A binder for this site on the SLAP domain-containing protein from Bacillaceae faces a mixed chemical problem. Tryptophans and aliphatic side chains offer nonpolar surface to cover, but they lie among hydroxyls, backbone groups and charges that need new partners whenever water is pushed aside.

The target sequence is: MQKLQFESAWDKTISENDRERIQQVFLETSSSQNKDIEFTPLWEAMNHKGELLITVLVQNFSEQKISFHNEKLQYWEDENIVAEHSFTLPALMIEPSTSMPWTFIFPTDSFYSHPLLRNGKITFAEINS

The starting design, a 63-residue minibinder, is: NKNFYYKSISAGLLYFTQKLGASEGEEKEEKLKELREFLKSIGVKDADKLDPEEALEVLRKKA

All structures and outcomes here are computed predictions, and none comes from an experiment. The binder initially meets the target mostly through helix 1, with further contacts from helices 2 and 3. Each design is made from, and compared with, the best one so far, called the reference.

What's the verdict on Q18V, in the binder's helix 1? Unfavourable, with much weaker predicted binding. Binder Q18 hydrogen-bonds to target W10 and the backbone of T103, while resting against W102 and T103. Valine is shorter and lacks the amide that makes those bonds, which may be why the variant has no reliable placement on the target. The starting design remains the reference.

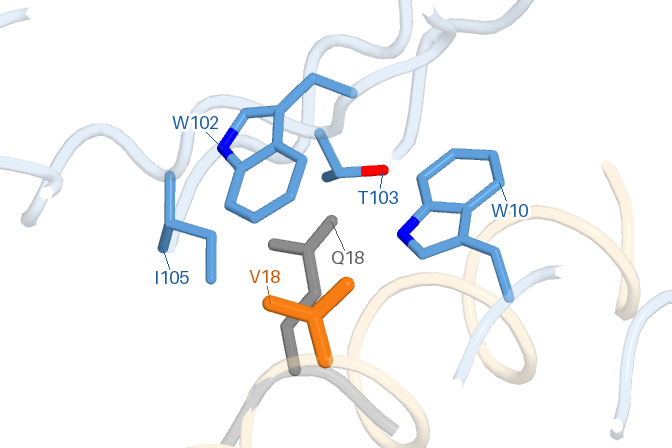
Q18V beside target W10, W102, T103 and I105, with the old side chain gray, the new one orange and target residues blue. In every panel, a dashed line is a polar contact in that particular model; some don't hold up in repeat predictions, and the text doesn't count them.

What's the likely effect of A11M with Q18I, both in helix 1? Likely a large loss in binding. Binder A11 only grazes target A45 and L53, so methionine might crowd that spot, while isoleucine cannot supply the hydrogen bonds of binder Q18. No convincing complex emerges, and the effects of the two mutations cannot be separated. Neither is kept.

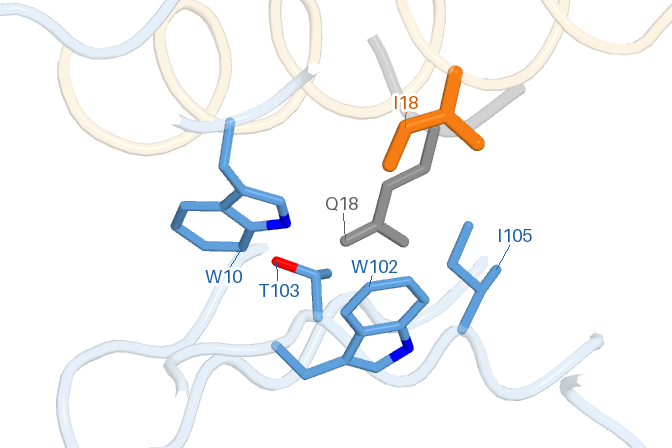
Q18I with target W10, W102, T103 and I105.

Does the R60H variant still hold onto the target as well as before? No, it is predicted to hold on less well. Binder R60, in helix 3, lies along target T13, I14 and S15. A compact histidine ring may not cover that stretch as the long arginine does, though the variant's position is uncertain. R60 stays.

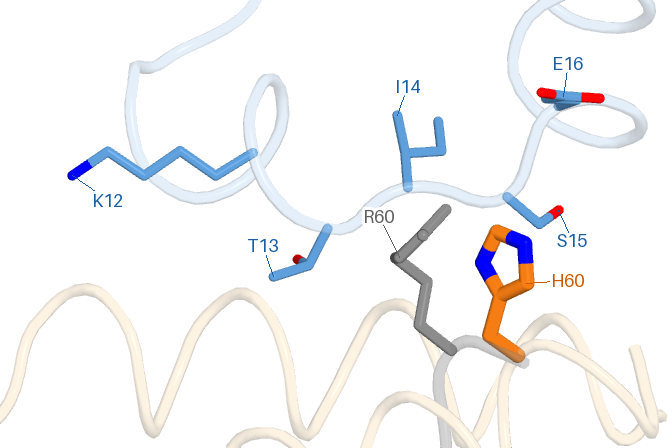
R60H with target K12, T13, I14, S15 and E16.

True or false: E34L strengthens binding to the target? False; predicted binding gets weaker. Binder E34, in helix 2, sits against target H48 and forms a salt bridge with K49. Leucine's own contacts cannot be assigned with confidence, but it has no charge to offer the lysine, a plausible reason for the loss. E34 is retained.

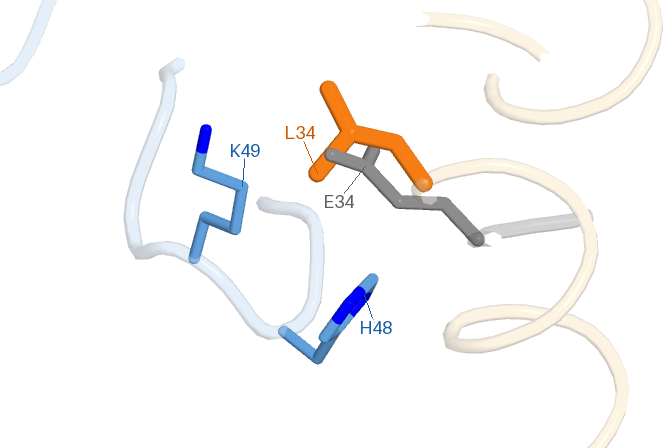
E34L near target H48 and K49.

Does the L13M variant outperform the reference at binding? No, it is predicted to underperform. Binder L13, in helix 1, makes only glancing contact with target T13, I14 and S15, and the methionine variant finds no dependable placement. Such light contacts do not explain the loss. The reference is unchanged.

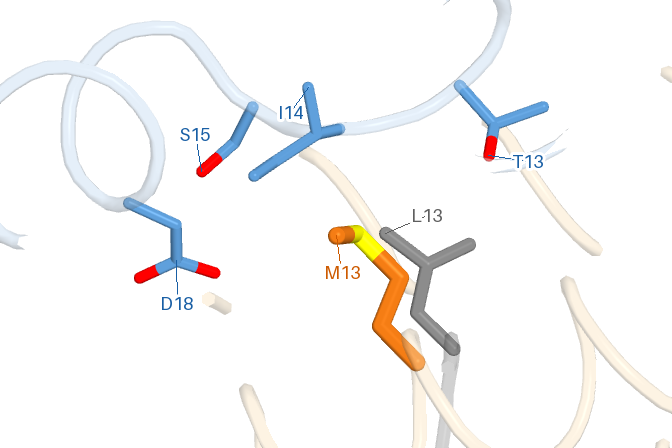
L13M with target T13, I14, S15 and D18.

What's the verdict on L14I, in helix 1? Favourable: predicted binding improves. Binder L14 nestles against target W10 and W43, and isoleucine touches the same rings. Branching closer to the backbone may fit them better, although the contacts alone do not show why. This design becomes the reference.

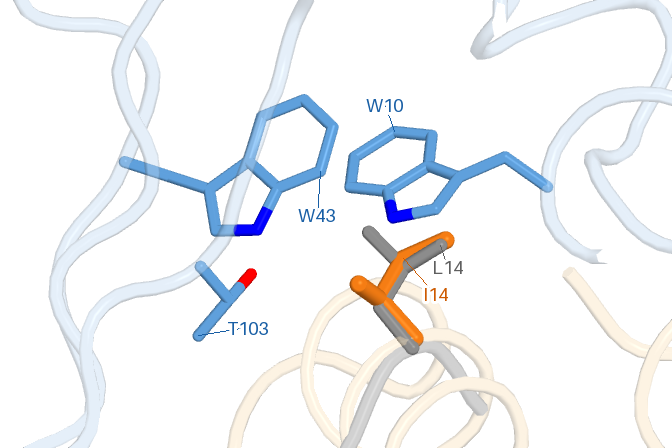
L14I with target W10, W43 and T103.

What's the likely effect of G21A, also in helix 1? Likely a large gain in binding. Binder G21 has no lasting target contact, and alanine just brushes target A9. Meanwhile, binder Y6 loses a backbone-to-backbone hydrogen bond with target M46 and its packing against N47. These changes hardly account for the gain; one possibility is that alanine, a better helix former than glycine, steadies the main binding helix. G21A joins L14I in the reference.

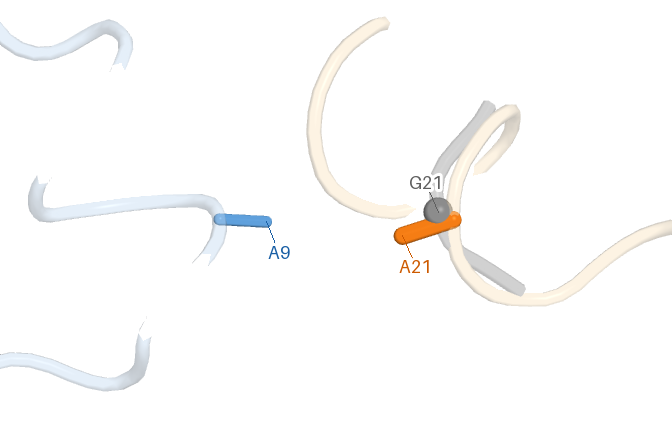
G21A next to target A9.

Does the variant with binder mutations I14N and R60N still hold onto the target as well as before? No, its predicted hold is far weaker. In the reference, binder I14 leans on target W10, and binder R60 covers target T13, I14 and S15. Asparagine makes the first position polar and the second much shorter, so either could cost packing. No trustworthy bound arrangement results, and both mutations are dropped.

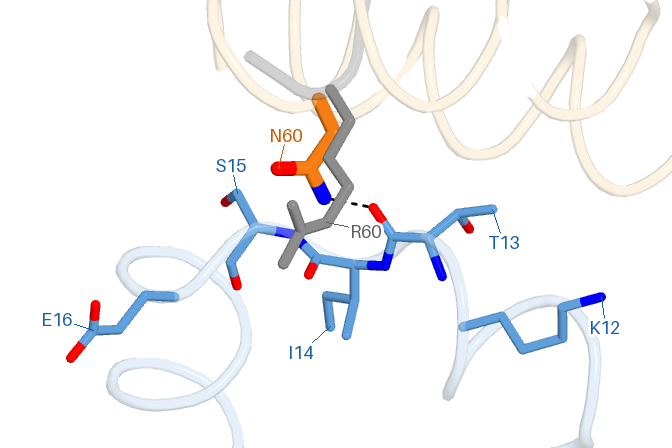
R60N with target K12, T13, I14, S15 and E16.

True or false: T17W strengthens binding to the target? False; computed binding gets much weaker. Binder T17, in helix 1, fits against target A9 and T13 and hydrogen-bonds to T13. Tryptophan removes the hydroxyl and adds a ring system that is probably too large for the space. The variant cannot be placed reliably, and T17 stays.

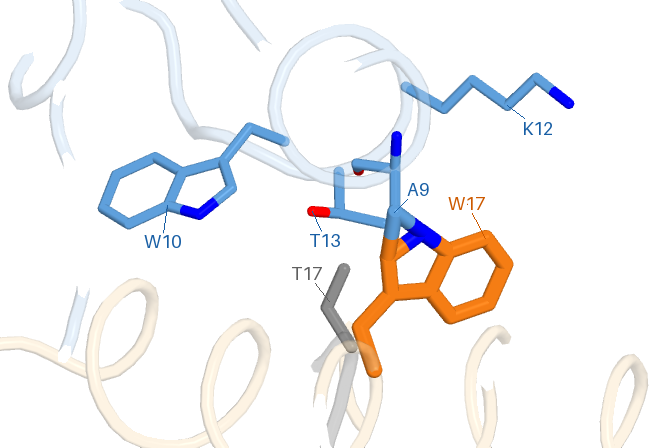
T17W with target A9, W10, K12 and T13.

Does the design with S10N and Y15L, both in helix 1, outperform the reference at binding? No, it is predicted to fall far behind. Binder S10 hydrogen-bonds to target D18, while binder Y15 now hydrogen-bonds to target E51 as well as covering L53 and I105. Asparagine changes the reach of the first bonding group, and leucine gives up both ring and hydroxyl. With no clear bound structure, either or both could be responsible. Neither is carried forward.

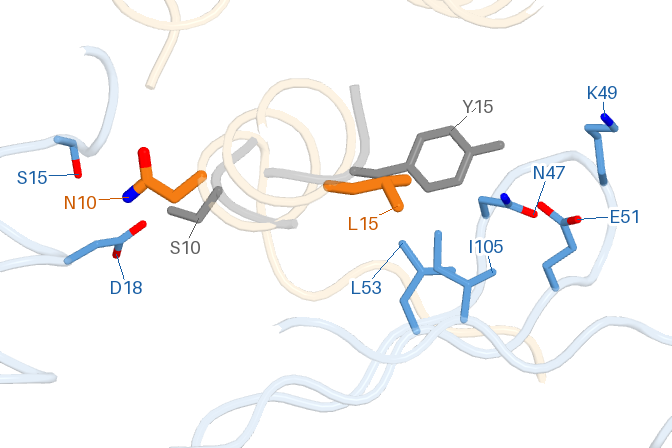
Y15L and S10N with target S15, D18, N47, K49, E51, L53 and I105.

What's the verdict on Q18F together with R60N? Unfavourable, with far weaker binding expected. Phenylalanine cannot reproduce the hydrogen bonds from binder Q18 to target W10 and T103, and asparagine lacks the reach of binder R60 along target T13 to S15. The modelled complex is too uncertain to show new contacts, and neither mutation is tested alone. The reference stands.

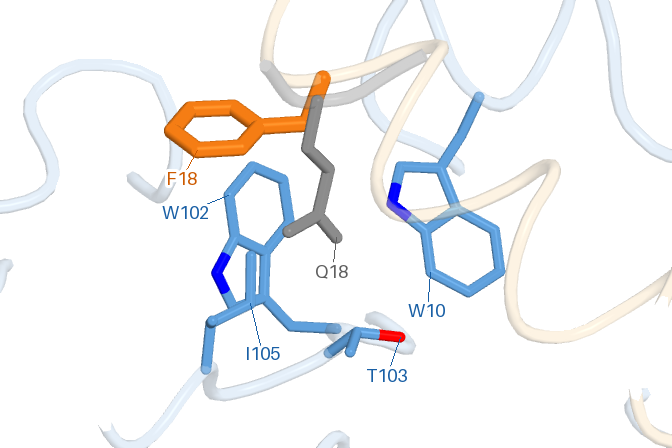
Q18F, laid onto the earlier design's pose, with target W10, W102, T103 and I105.

What's the likely effect of L56K with R60E, both in helix 3? Likely a steep loss in binding. Binder L56 rests on target T13, which binder R60 also touches along with target I14 and S15. One mutation puts a charge at a nonpolar contact, and the other shortens a side chain and reverses its charge. Together they may disrupt this patch, as the variant has no well-defined placement. Both are discarded.

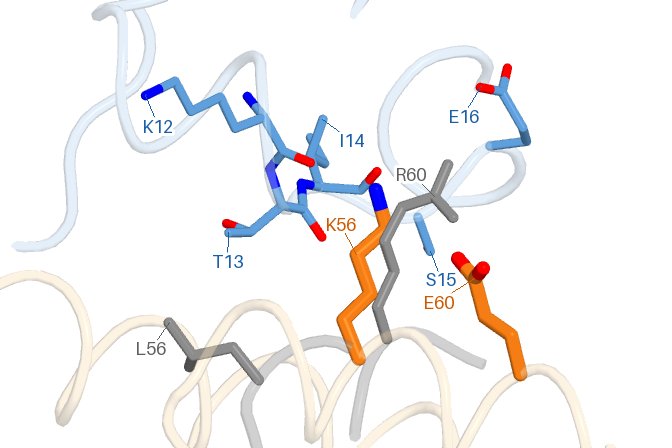
R60E and L56K, laid onto the earlier design's pose, with target K12, T13, I14, S15 and E16.

Does the Y15R variant still hold onto the target as well as before? No, it is expected to hold on much less well. Binder Y15 combines packing against target L53 and I105 with a hydrogen bond to E51. Arginine could in principle pair with that glutamate, yet no credible complex appears. A flexible, charged side chain is probably a poor cover for the nonpolar patch, and Y15 is kept.

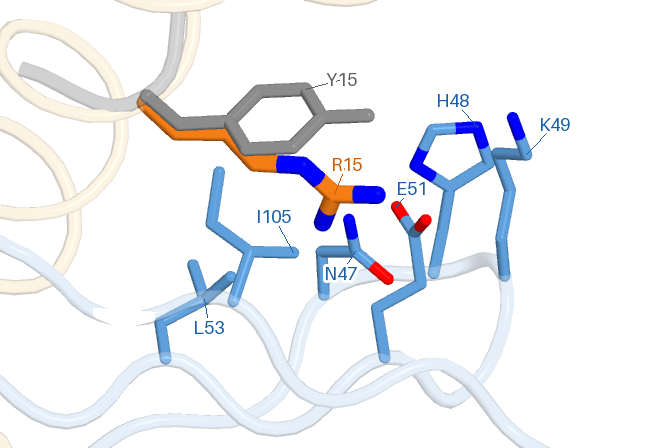
Y15R, laid onto the earlier design's pose, with target N47, H48, K49, E51, L53 and I105.

True or false: I42L, in helix 2, strengthens binding to the target? False; predicted binding is essentially unchanged. Neither side chain makes persistent contact with the target. Elsewhere, binder F4 gains packing against target L117 and binder K19 loses it against target I105, with no evident net effect. The reference keeps I42.

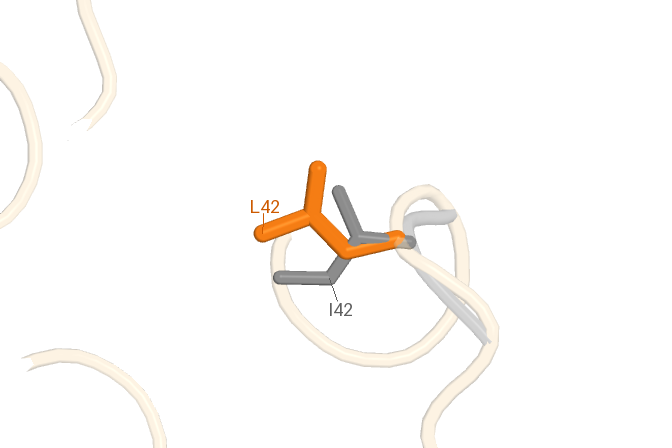
I42L, with no target residue close enough to be drawn.

Does the Q18E variant outperform the reference at binding? No, it is predicted to underperform by a wide margin. Glutamate has nearly the shape of glutamine, but it is charged and cannot donate a hydrogen bond. Its placement is unresolved, whereas binder Q18 bonds to target W10 and the T103 backbone. Alongside the valine, isoleucine and phenylalanine designs, this suggests that the spot calls for a neutral amide that both donates and accepts. Q18 stays.

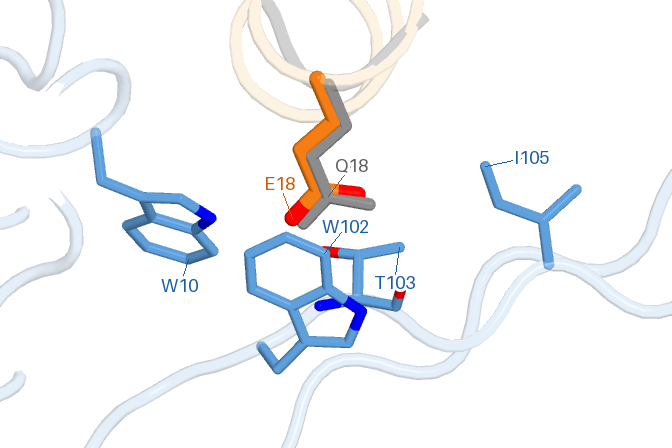
Q18E, laid onto the earlier design's pose, with target W10, W102, T103 and I105.

What's the verdict on K7R in helix 1 with K31Y in helix 2? Favourable: computed binding improves. Binder K31 holds a positive charge near target K49, while tyrosine is neutral and touches that lysine lightly. Binder Y15 also gains a hydrogen bond to target K49. Relief of repulsion may help, but neither mutation can take the credit alone, and other changes look less helpful. Binder K7 has no stable contact, whereas R7 approaches the like-charged target R21, and binder Y5 and K19 lose their packing against target N47 and I105, respectively. Both mutations enter the reference.

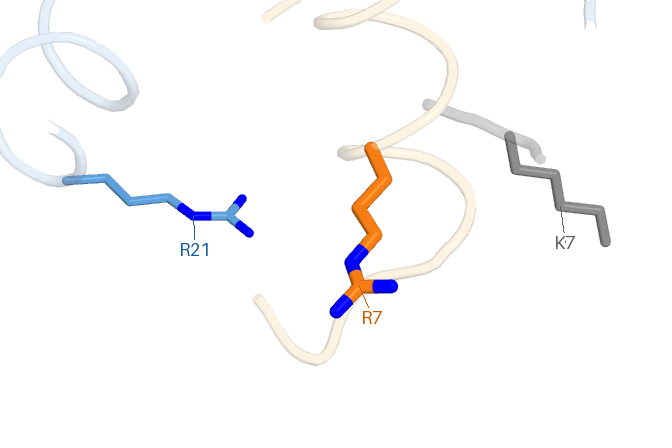
K7R near target R21, with the old binder laid onto the new pose.

What's the likely effect of A63Q, at the binder's C-terminus? Likely a large loss in binding. Binder A63 skims target S15, N17 and D18; glutamine instead grazes target T13, and the binder shifts. Binder F4 gains contact with target A45, and binder Y6 with target S15 and D18. However, the hydrogen bonds from binder S10 to target D18 and from binder Y15 to target K49 and E51 disappear. The larger side chain may not fit the earlier arrangement, and A63 is retained.

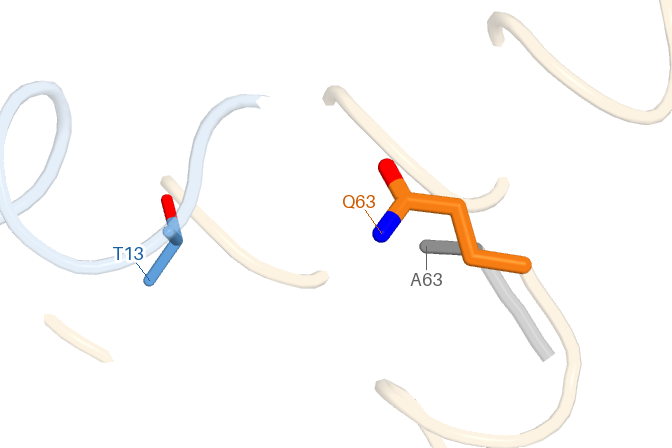
A63Q near target T13, with the old binder laid onto the new pose.

Does the variant with L13N and Y15S still hold onto the target as well as before? No, its modelled hold is much weaker. Binder L13 now packs against target T13 and I14, and asparagine trades this for a hydrogen bond to the T13 backbone. Serine keeps binder Y15's contact with target L53 and I105 but not its bonds to K49 and E51, and binder L56 loses target T13. New contacts, from binder I14 to target I14 and from binder K19 to target E51 and I105, apparently do not compensate. The blame cannot be divided, and neither mutation is kept.

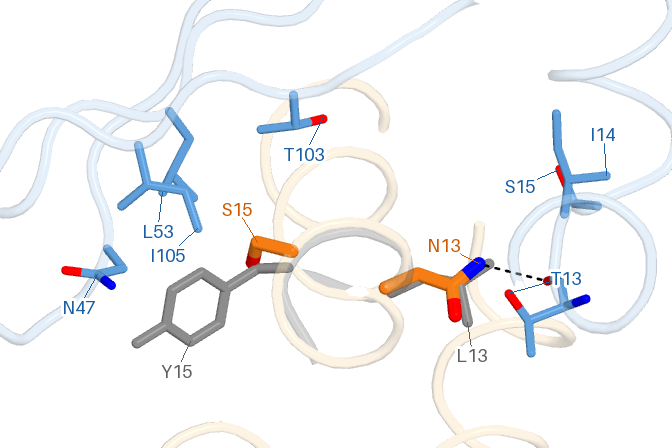
Y15S and L13N with target T13, I14, S15, N47, L53, T103 and I105.

True or false: L13M strengthens binding when made in the present reference? False; predicted binding gets far weaker. Binder L13 lies against both target T13 and I14, whereas methionine keeps only the latter. Binder F4 gains packing against target H48, and binder R7 is no longer close to target R21. Since methionine loses in both backgrounds, leucine's branched shape may suit this position better. L13 stays.

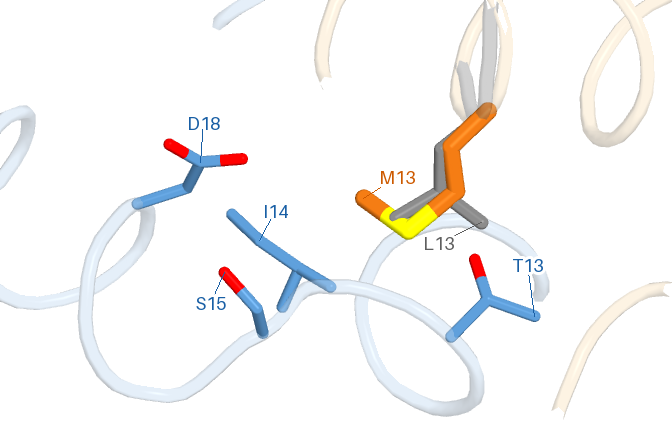
L13M with target T13, I14, S15 and D18.

The best design overall carries K7R, L14I, G21A and K31Y. It has a confidently modelled interface and is predicted to bind far better than the start.

Its sequence is: NKNFYYRSISAGLIYFTQKLAASEGEEKEEYLKELREFLKSIGVKDADKLDPEEALEVLRKKA

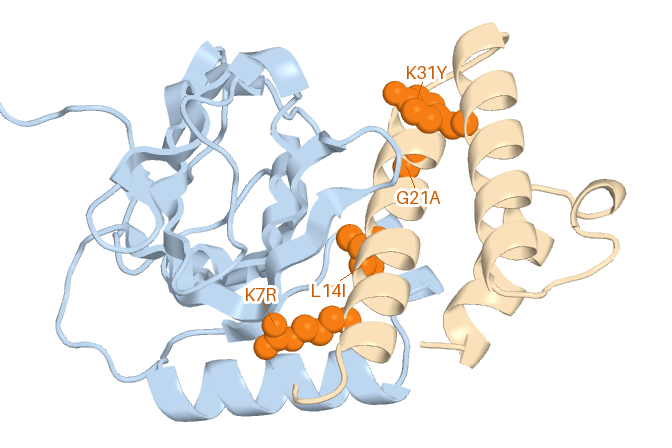
The whole final complex, with the target pale blue, the binder pale orange and side chains that differ from the start as orange spheres.

What does this target want from a binder? The predictions favour an interface carried by helix 1, with a neutral amide at binder position 18 for target W10 and T103, and a tyrosine at 15 that covers target L53 and I105 while bonding to K49 and E51. Branched nonpolar side chains suit binder positions 13 and 14, leucine against target T13 and I14 and isoleucine against W10. The favoured design keeps small hydroxyl residues at binder 10 and 17 for target D18 and T13, and has alanine rather than glycine at 21.

On the other helices, the predictions favour binder E34 opposite target K49, possibly helped by a neutral residue at binder 31, and keeping binder L56 and R60 around target T13. They argue against removing or charging the binder's amide at 18, replacing its ring at 15, shortening its arginine at 60, or adding bulk at 17 or 63.